Target, a PIN domain-containing protein from Acidobacteriota: MSYFTYDTSVIISRKLADLPGLPGSFLMSAVVLMELTASARDDSERKLYERLFRQYQQDNSLIVPDDDDWLLASRILFWLTQGRRRTARGKLKRMPTGAAQRMALDVLIAVSARRWKATVVTENYDDFKAIQRYCNTKVAKASDFFRRR

Starting binder, a 94-residue minibinder: NKKLVRELNKMYKDAKRILTKILISYGYSKKEAKRLAKKKVDKQQKKQDKILAEFLKQPGISEQEAKIFKKNQMLYLYLAIIEYRRELKAKRAQ

Here is the predicted structure of the unmutated complex.
């Protein structure tokens, strides 16, 4: 069975009309639920996200980073900071440390999904492609993923 | 598959109760809150039943696949409730 998970961008942007992309092989990222819960506008929304967390937890369908995932994530963030990008003039330029750190949650989502061999479906494909240079993770563009259905 | 359908129907019942409580907290009467919650959840269930019908066409659905499917249906139902709730708050702010 092929597993997949969504990053936060997919959950925020996708409507129920896109439901054909949710077969019985979907797993929930605990990092994504953390982001959603933190973004709740009041206690009522927070409680709904917590009910979802408990349901995925009870059925062992919650993707949770382990200690090795945290260590790998720290390495990837370091490598993203040291990574160089060509400018329009071809000059190599290092990414600022703050830019790499803003990707910390995306890195955790990608790294933790690896143990399940789950494909990360995202609206932020380029960010996950950058992470993919440093870890063996599967990534799918949301537009491609939902179109195949 | 009867177990999955029964569990989903319980999920929709629970959602109506939750949304009713939210609407009461917005100042709706108990009667009107129940009516609006039923209307919204029933409309959402019609949309999600189409996906349930396609899911049930698969041969040999395992217990684990059914549990995952139920959780995904719960995710979409809760997101729809959150969206509806935010729409109502935006309307009241006008």

The site comprised a target helix running from Ser44 to Asp59, the charged loop residues Arg41 and Asp42, and a hydrophobic patch including Ile11, Leu22, Phe26 and Met28. The binder met it mainly through its third helix. All structures and effects on binding were computed, and none was tested experimentally.

In round 1, adding Asp14Glu/Arg85Ser to the binder was predicted to make binding tighter. On the first helix, the longer Glu14 formed a salt bridge with target Arg51, where aspartate had made no lasting contact. On the third, Ser85 gave up the arginine's salt bridges to target Asp42 and Glu45, while binder Tyr26 gained a hydrogen bond to Asp42. Neither substitution could be credited alone, and both were carried forward.

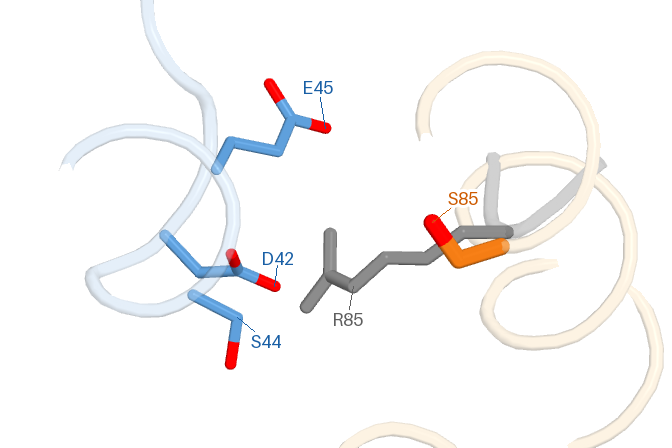
Arg85Ser beside target Asp42, Ser44 and Glu45, with the old side chain gray, the new one orange and target residues blue. Only one of the repeated predictions is pictured each time, with dashes for its possible hydrogen bonds; the text counts only contacts that most of the models share.

Round 2 tried Ile81Tyr, and predicted affinity fell below that of the best design so far. This third-helix isoleucine had only grazed target Leu48, whereas tyrosine rested against it. Binder Lys47 lost a salt bridge to target Asp18, but the contacts offered no clear explanation.

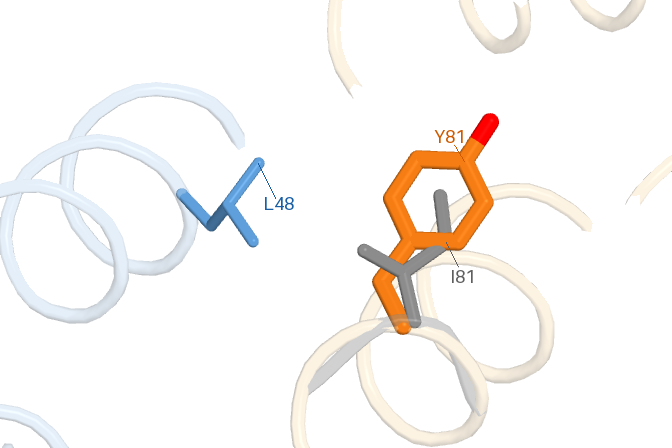
Ile81Tyr beside target Leu48.

According to the prediction for round 3, Asn72Val/Tyr78Phe made the binder worse at holding the target. Both third-helix positions kept their nonpolar contacts, Val72 with target Leu22 and Phe26, and Phe78 with Leu48, Arg51 and Leu52. Valine could not make the asparagine's hydrogen bond to target Tyr56, a plausible cost, although the missing Tyr78 hydroxyl may also have mattered.

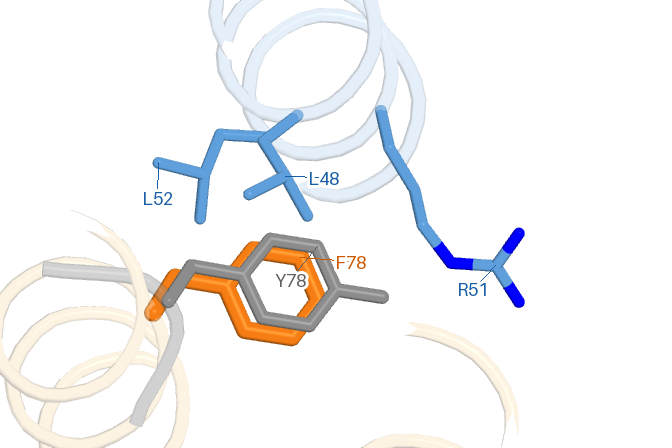
Tyr78Phe beside target Leu48, Arg51 and Leu52.

In round 4, Lys89Leu was expected to weaken binding. Near the end of the third helix, lysine had paired with target Asp42, while leucine merely brushed Arg41. Losing that charge pair probably accounted for the decline.

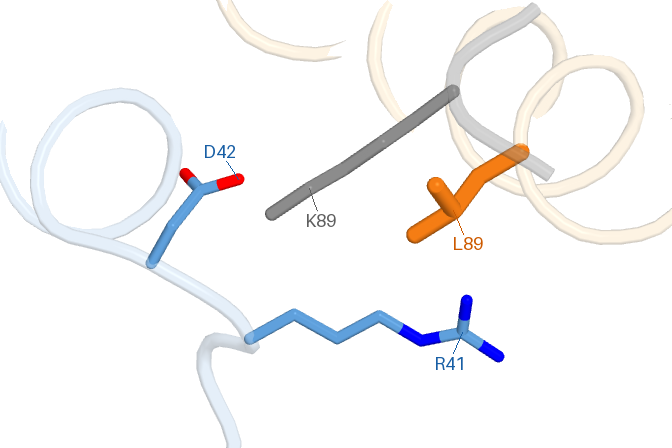
Lys89Leu beside target Arg41 and Asp42.

With Leu75Lys in round 5, computed affinity dropped sharply. Leucine had sat mid-helix against target Phe26, Met28 and Leu52, and the variant could not be placed reliably on the target. Burying a charge in this hydrophobic patch was the likely problem.

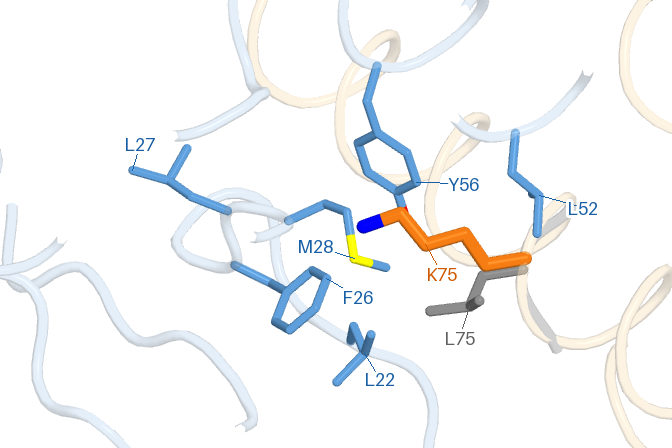
Leu75Lys laid onto the earlier design's pose, among target Leu22, Phe26, Met28, Leu52 and Tyr56.

Round 6 introduced Tyr26Arg, which left the modeled binder about as good at holding the target. The first-helix tyrosine had hydrogen-bonded to target Asp42. Arginine formed salt bridges with Asp42 and Glu45, but it approached the positive Arg41, and binder Lys89 lost its own bridge to Asp42. These effects may have canceled, and tyrosine stayed.

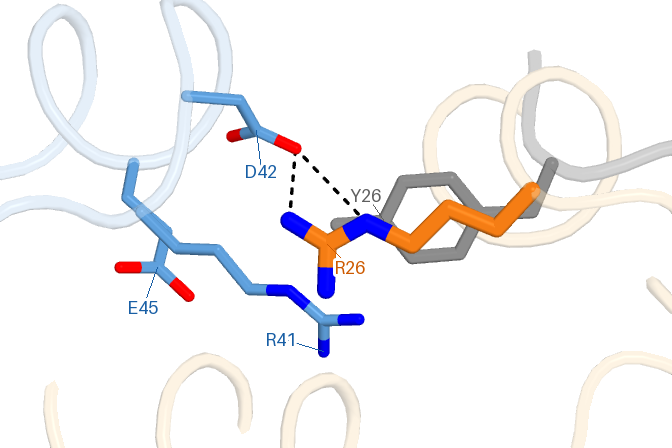
Tyr26Arg beside target Arg41, Asp42 and Glu45.

In round 7, Tyr78Arg was predicted to make binding much weaker. The ring had covered target Leu48, Arg51 and Leu52. Arginine retained only Leu52 and brought its charge near Arg51, suggesting both poorer packing and repulsion.

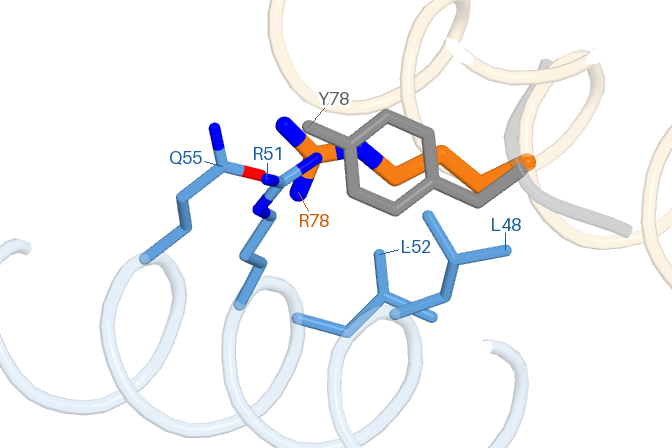
Tyr78Arg beside target Leu48, Arg51, Leu52 and Gln55.

Round 8 tested Ile22Tyr, and predicted affinity diminished. The first-helix isoleucine had leaned on target Ser44. Tyrosine kept that contact, hydrogen-bonded to the Ser44 backbone and reached Leu48, so the contacts did not explain the loss.

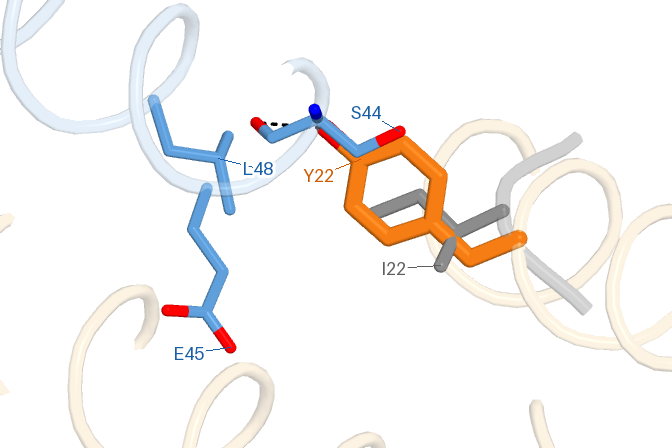
Ile22Tyr beside target Ser44, Glu45 and Leu48.

By the prediction for round 9, Leu75Phe made the binder better at holding the target. Phenylalanine preserved the leucine's contacts with target Phe26, Met28 and Leu52 and extended to Ile11 and Leu22. The larger ring appeared to fill the hydrophobic patch more completely, and it joined the best design so far.

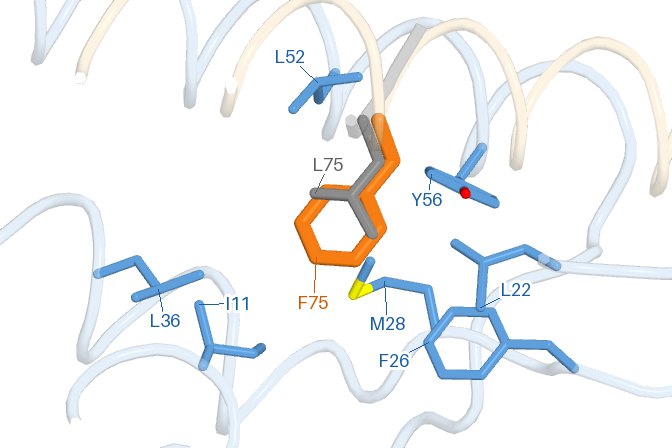
Leu75Phe among target Ile11, Leu22, Phe26, Met28 and Leu52.

In round 10, Tyr78Pro was expected to weaken binding greatly. Proline touched target Leu52 but lost the tyrosine's contacts with Leu48 and Arg51, and binder Asn72 lost its hydrogen bond to target Tyr56. Lacking a backbone amide hydrogen, proline may also have distorted the third helix.

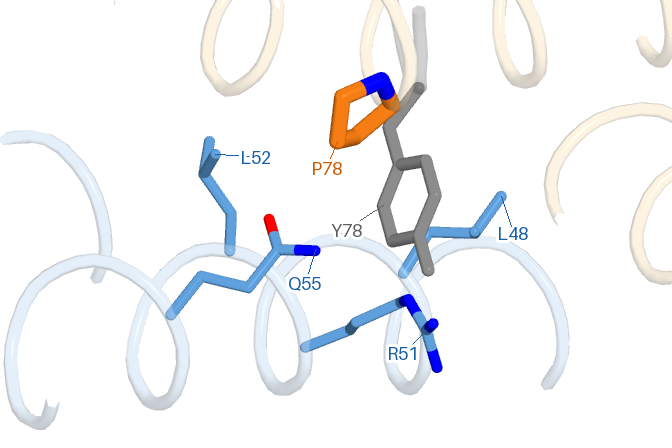
Tyr78Pro beside target Leu48, Arg51, Leu52 and Gln55.

Round 11 combined Lys13Ala/Phe75Leu, and computed affinity declined. Position 13, on the first helix, made no persistent target contact with either side chain. Leu75 kept target Met28 and Leu52 but withdrew from Ile11, Leu22 and Phe26. Since round 9 had isolated the opposite exchange, the loss of the ring was the likelier cause.

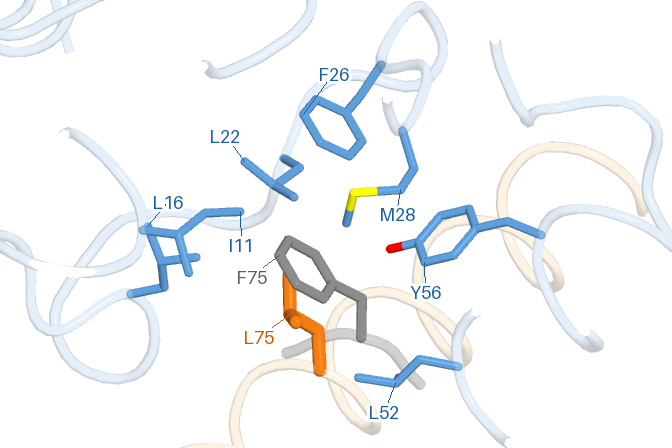
Phe75Leu among target Ile11, Leu22, Phe26, Met28 and Leu52.

In round 12, Ile82Leu made the binder far worse at holding the target, according to the prediction. Both isomers lay on the third helix against target Glu45, Leu48 and Tyr49, although binder Arg86 stopped resting on Glu45. The contacts hardly explained so large an effect; isoleucine's branching close to the backbone may have fitted this surface better.

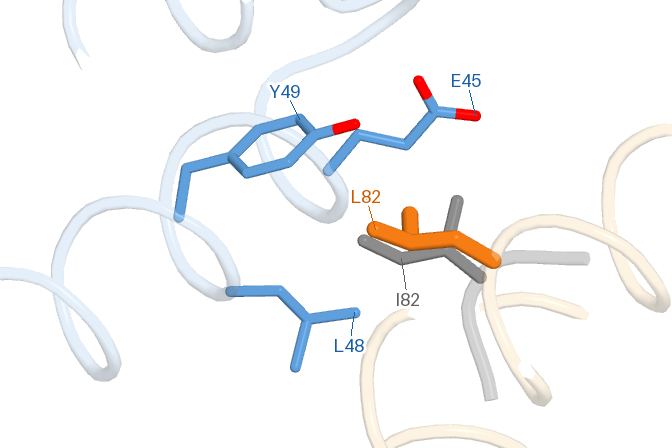
Ile82Leu beside target Glu45, Leu48 and Tyr49.

Adding Lys71Ser in round 13 was predicted to tighten binding. The third-helix lysine had lain along target Gln55 and Tyr56 and formed a salt bridge with Asp59. Serine lost Gln55, kept the Tyr56 contact and backbone hydrogen bond, and hydrogen-bonded to Asp59. Binder Gln64 gained hydrogen bonds to the backbone of target Asp59 and Asn60, and binder Ile68 reached target Ser61. The smaller residue perhaps let this end of the helix settle closer, and it was carried forward.

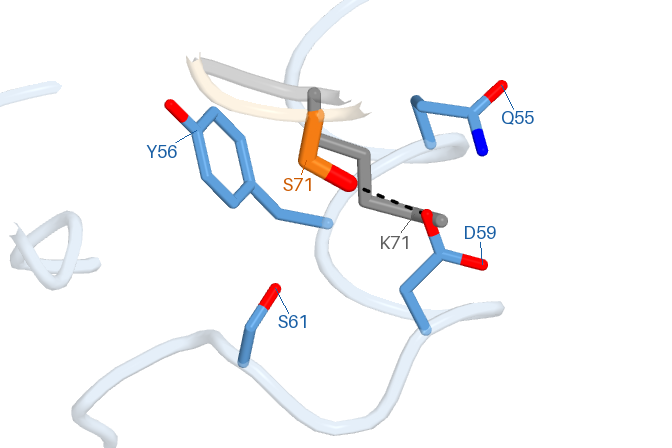
Lys71Ser beside target Gln55, Tyr56, Asp59 and Ser61.

With Gln58Ile in round 14, predicted affinity stayed near that of the best design so far. This loop glutamine had only skimmed target Met1, and isoleucine found no regular partner. Contacts elsewhere were both gained and lost, and the substitution was not kept.

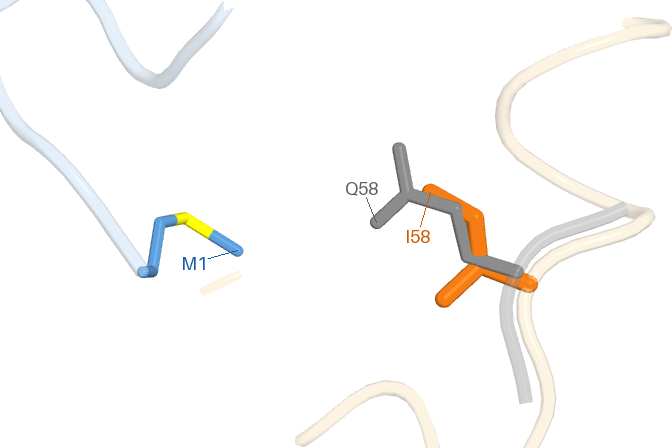
Gln58Ile near target Met1.

In round 15, Lys70Ser/Tyr76Ile left the modeled binder no better or worse at holding the target. On the third helix, Ser70 gave up a salt bridge to target Asp59, while Ile76 kept the tyrosine's contact with target Leu16 and exchanged Gly21 for Leu22. Either both were tolerated or their effects offset, and neither was adopted.

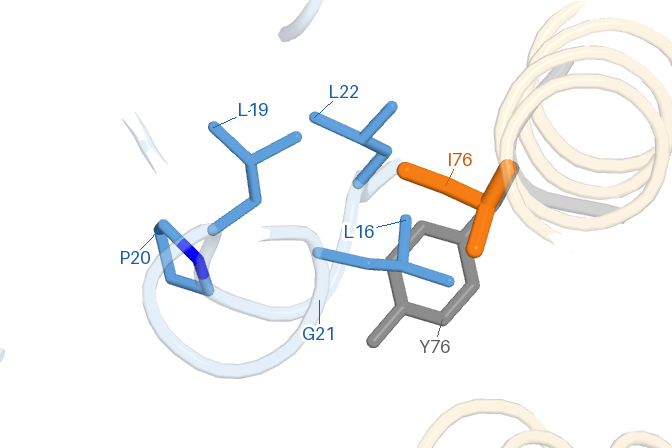
Tyr76Ile beside target Leu16, Gly21 and Leu22.

In round 16, Ile18Val/Lys89Arg was expected to make little difference to binding. The shorter Val18, on the first helix, only grazed target Leu48 and Arg51, where isoleucine had rested on Arg51. Arg89 preserved the salt bridge to target Asp42, consistent with charge being what mattered there. The pair was set aside.

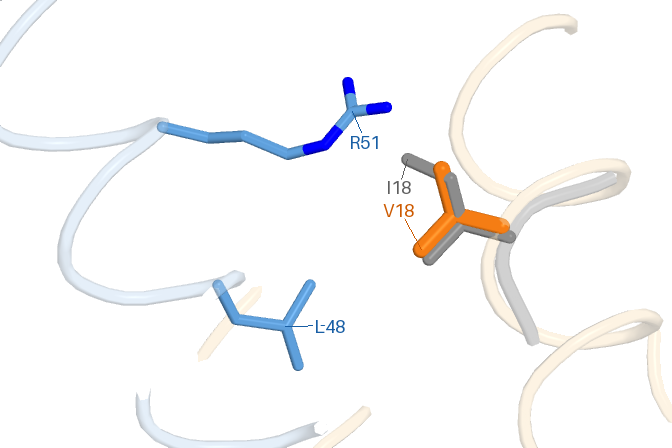
Ile18Val beside target Leu48 and Arg51.

Round 17 tried Glu83Lys, and predicted affinity was retained. The third-helix glutamate had hydrogen-bonded to the backbone of target Leu16, whereas lysine made no consistent contact. That bond apparently contributed little, though glutamate remained in place.

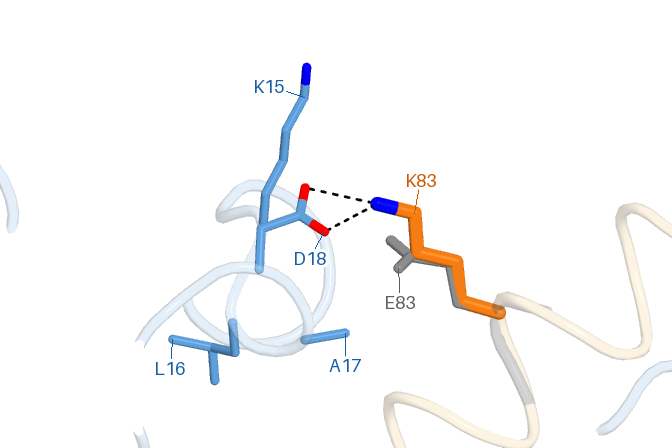
Glu83Lys near target Lys15, Leu16, Ala17 and Asp18.

The best design overall came from round 13 and carried Asp14Glu/Lys71Ser/Leu75Phe/Arg85Ser. It was predicted to bind far better than the starting binder, with a confidently modeled interface.

Final binder: NKKLVRELNKMYKEAKRILTKILISYGYSKKEAKRLAKKKVDKQQKKQDKILAEFLKQPGISEQEAKIFKSNQMFYLYLAIIEYSRELKAKRAQ

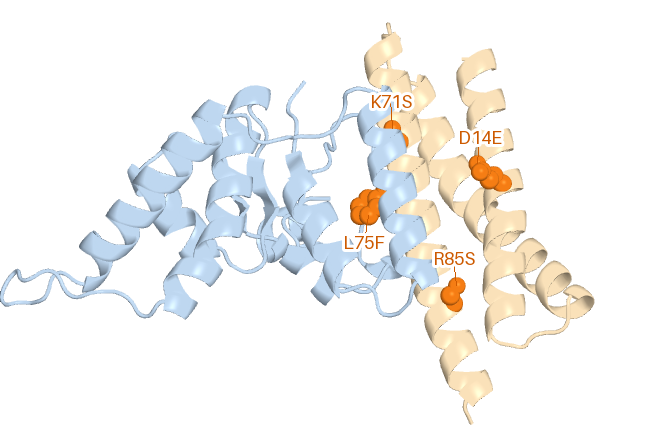
The final complex, with the target pale blue, the binder pale orange and side chains differing from the start as orange spheres.

For this target, the predictions favored an interface carried by the binder's third helix. Position 75 did best with a large hydrophobic ring, phenylalanine, against target Ile11, Leu22, Phe26, Met28 and Leu52. Position 78 suited tyrosine across target Leu48, Arg51 and Leu52, and position 82 preferred isoleucine against Glu45, Leu48 and Tyr49.

Around that core, the models favored a small polar serine at binder position 71 near target Asp59, and a positive side chain at 89 facing Asp42. Asn72, bonded to target Tyr56, and Glu14, paired with target Arg51 and introduced alongside Ser85, also appeared useful, though neither was tested alone.

The predictions argued most strongly against lysine at 75, arginine or proline at 78, and leucine at 82. They also disfavored leucine at 89 and tyrosine at 22 or 81, where added contacts came with weaker modeled binding.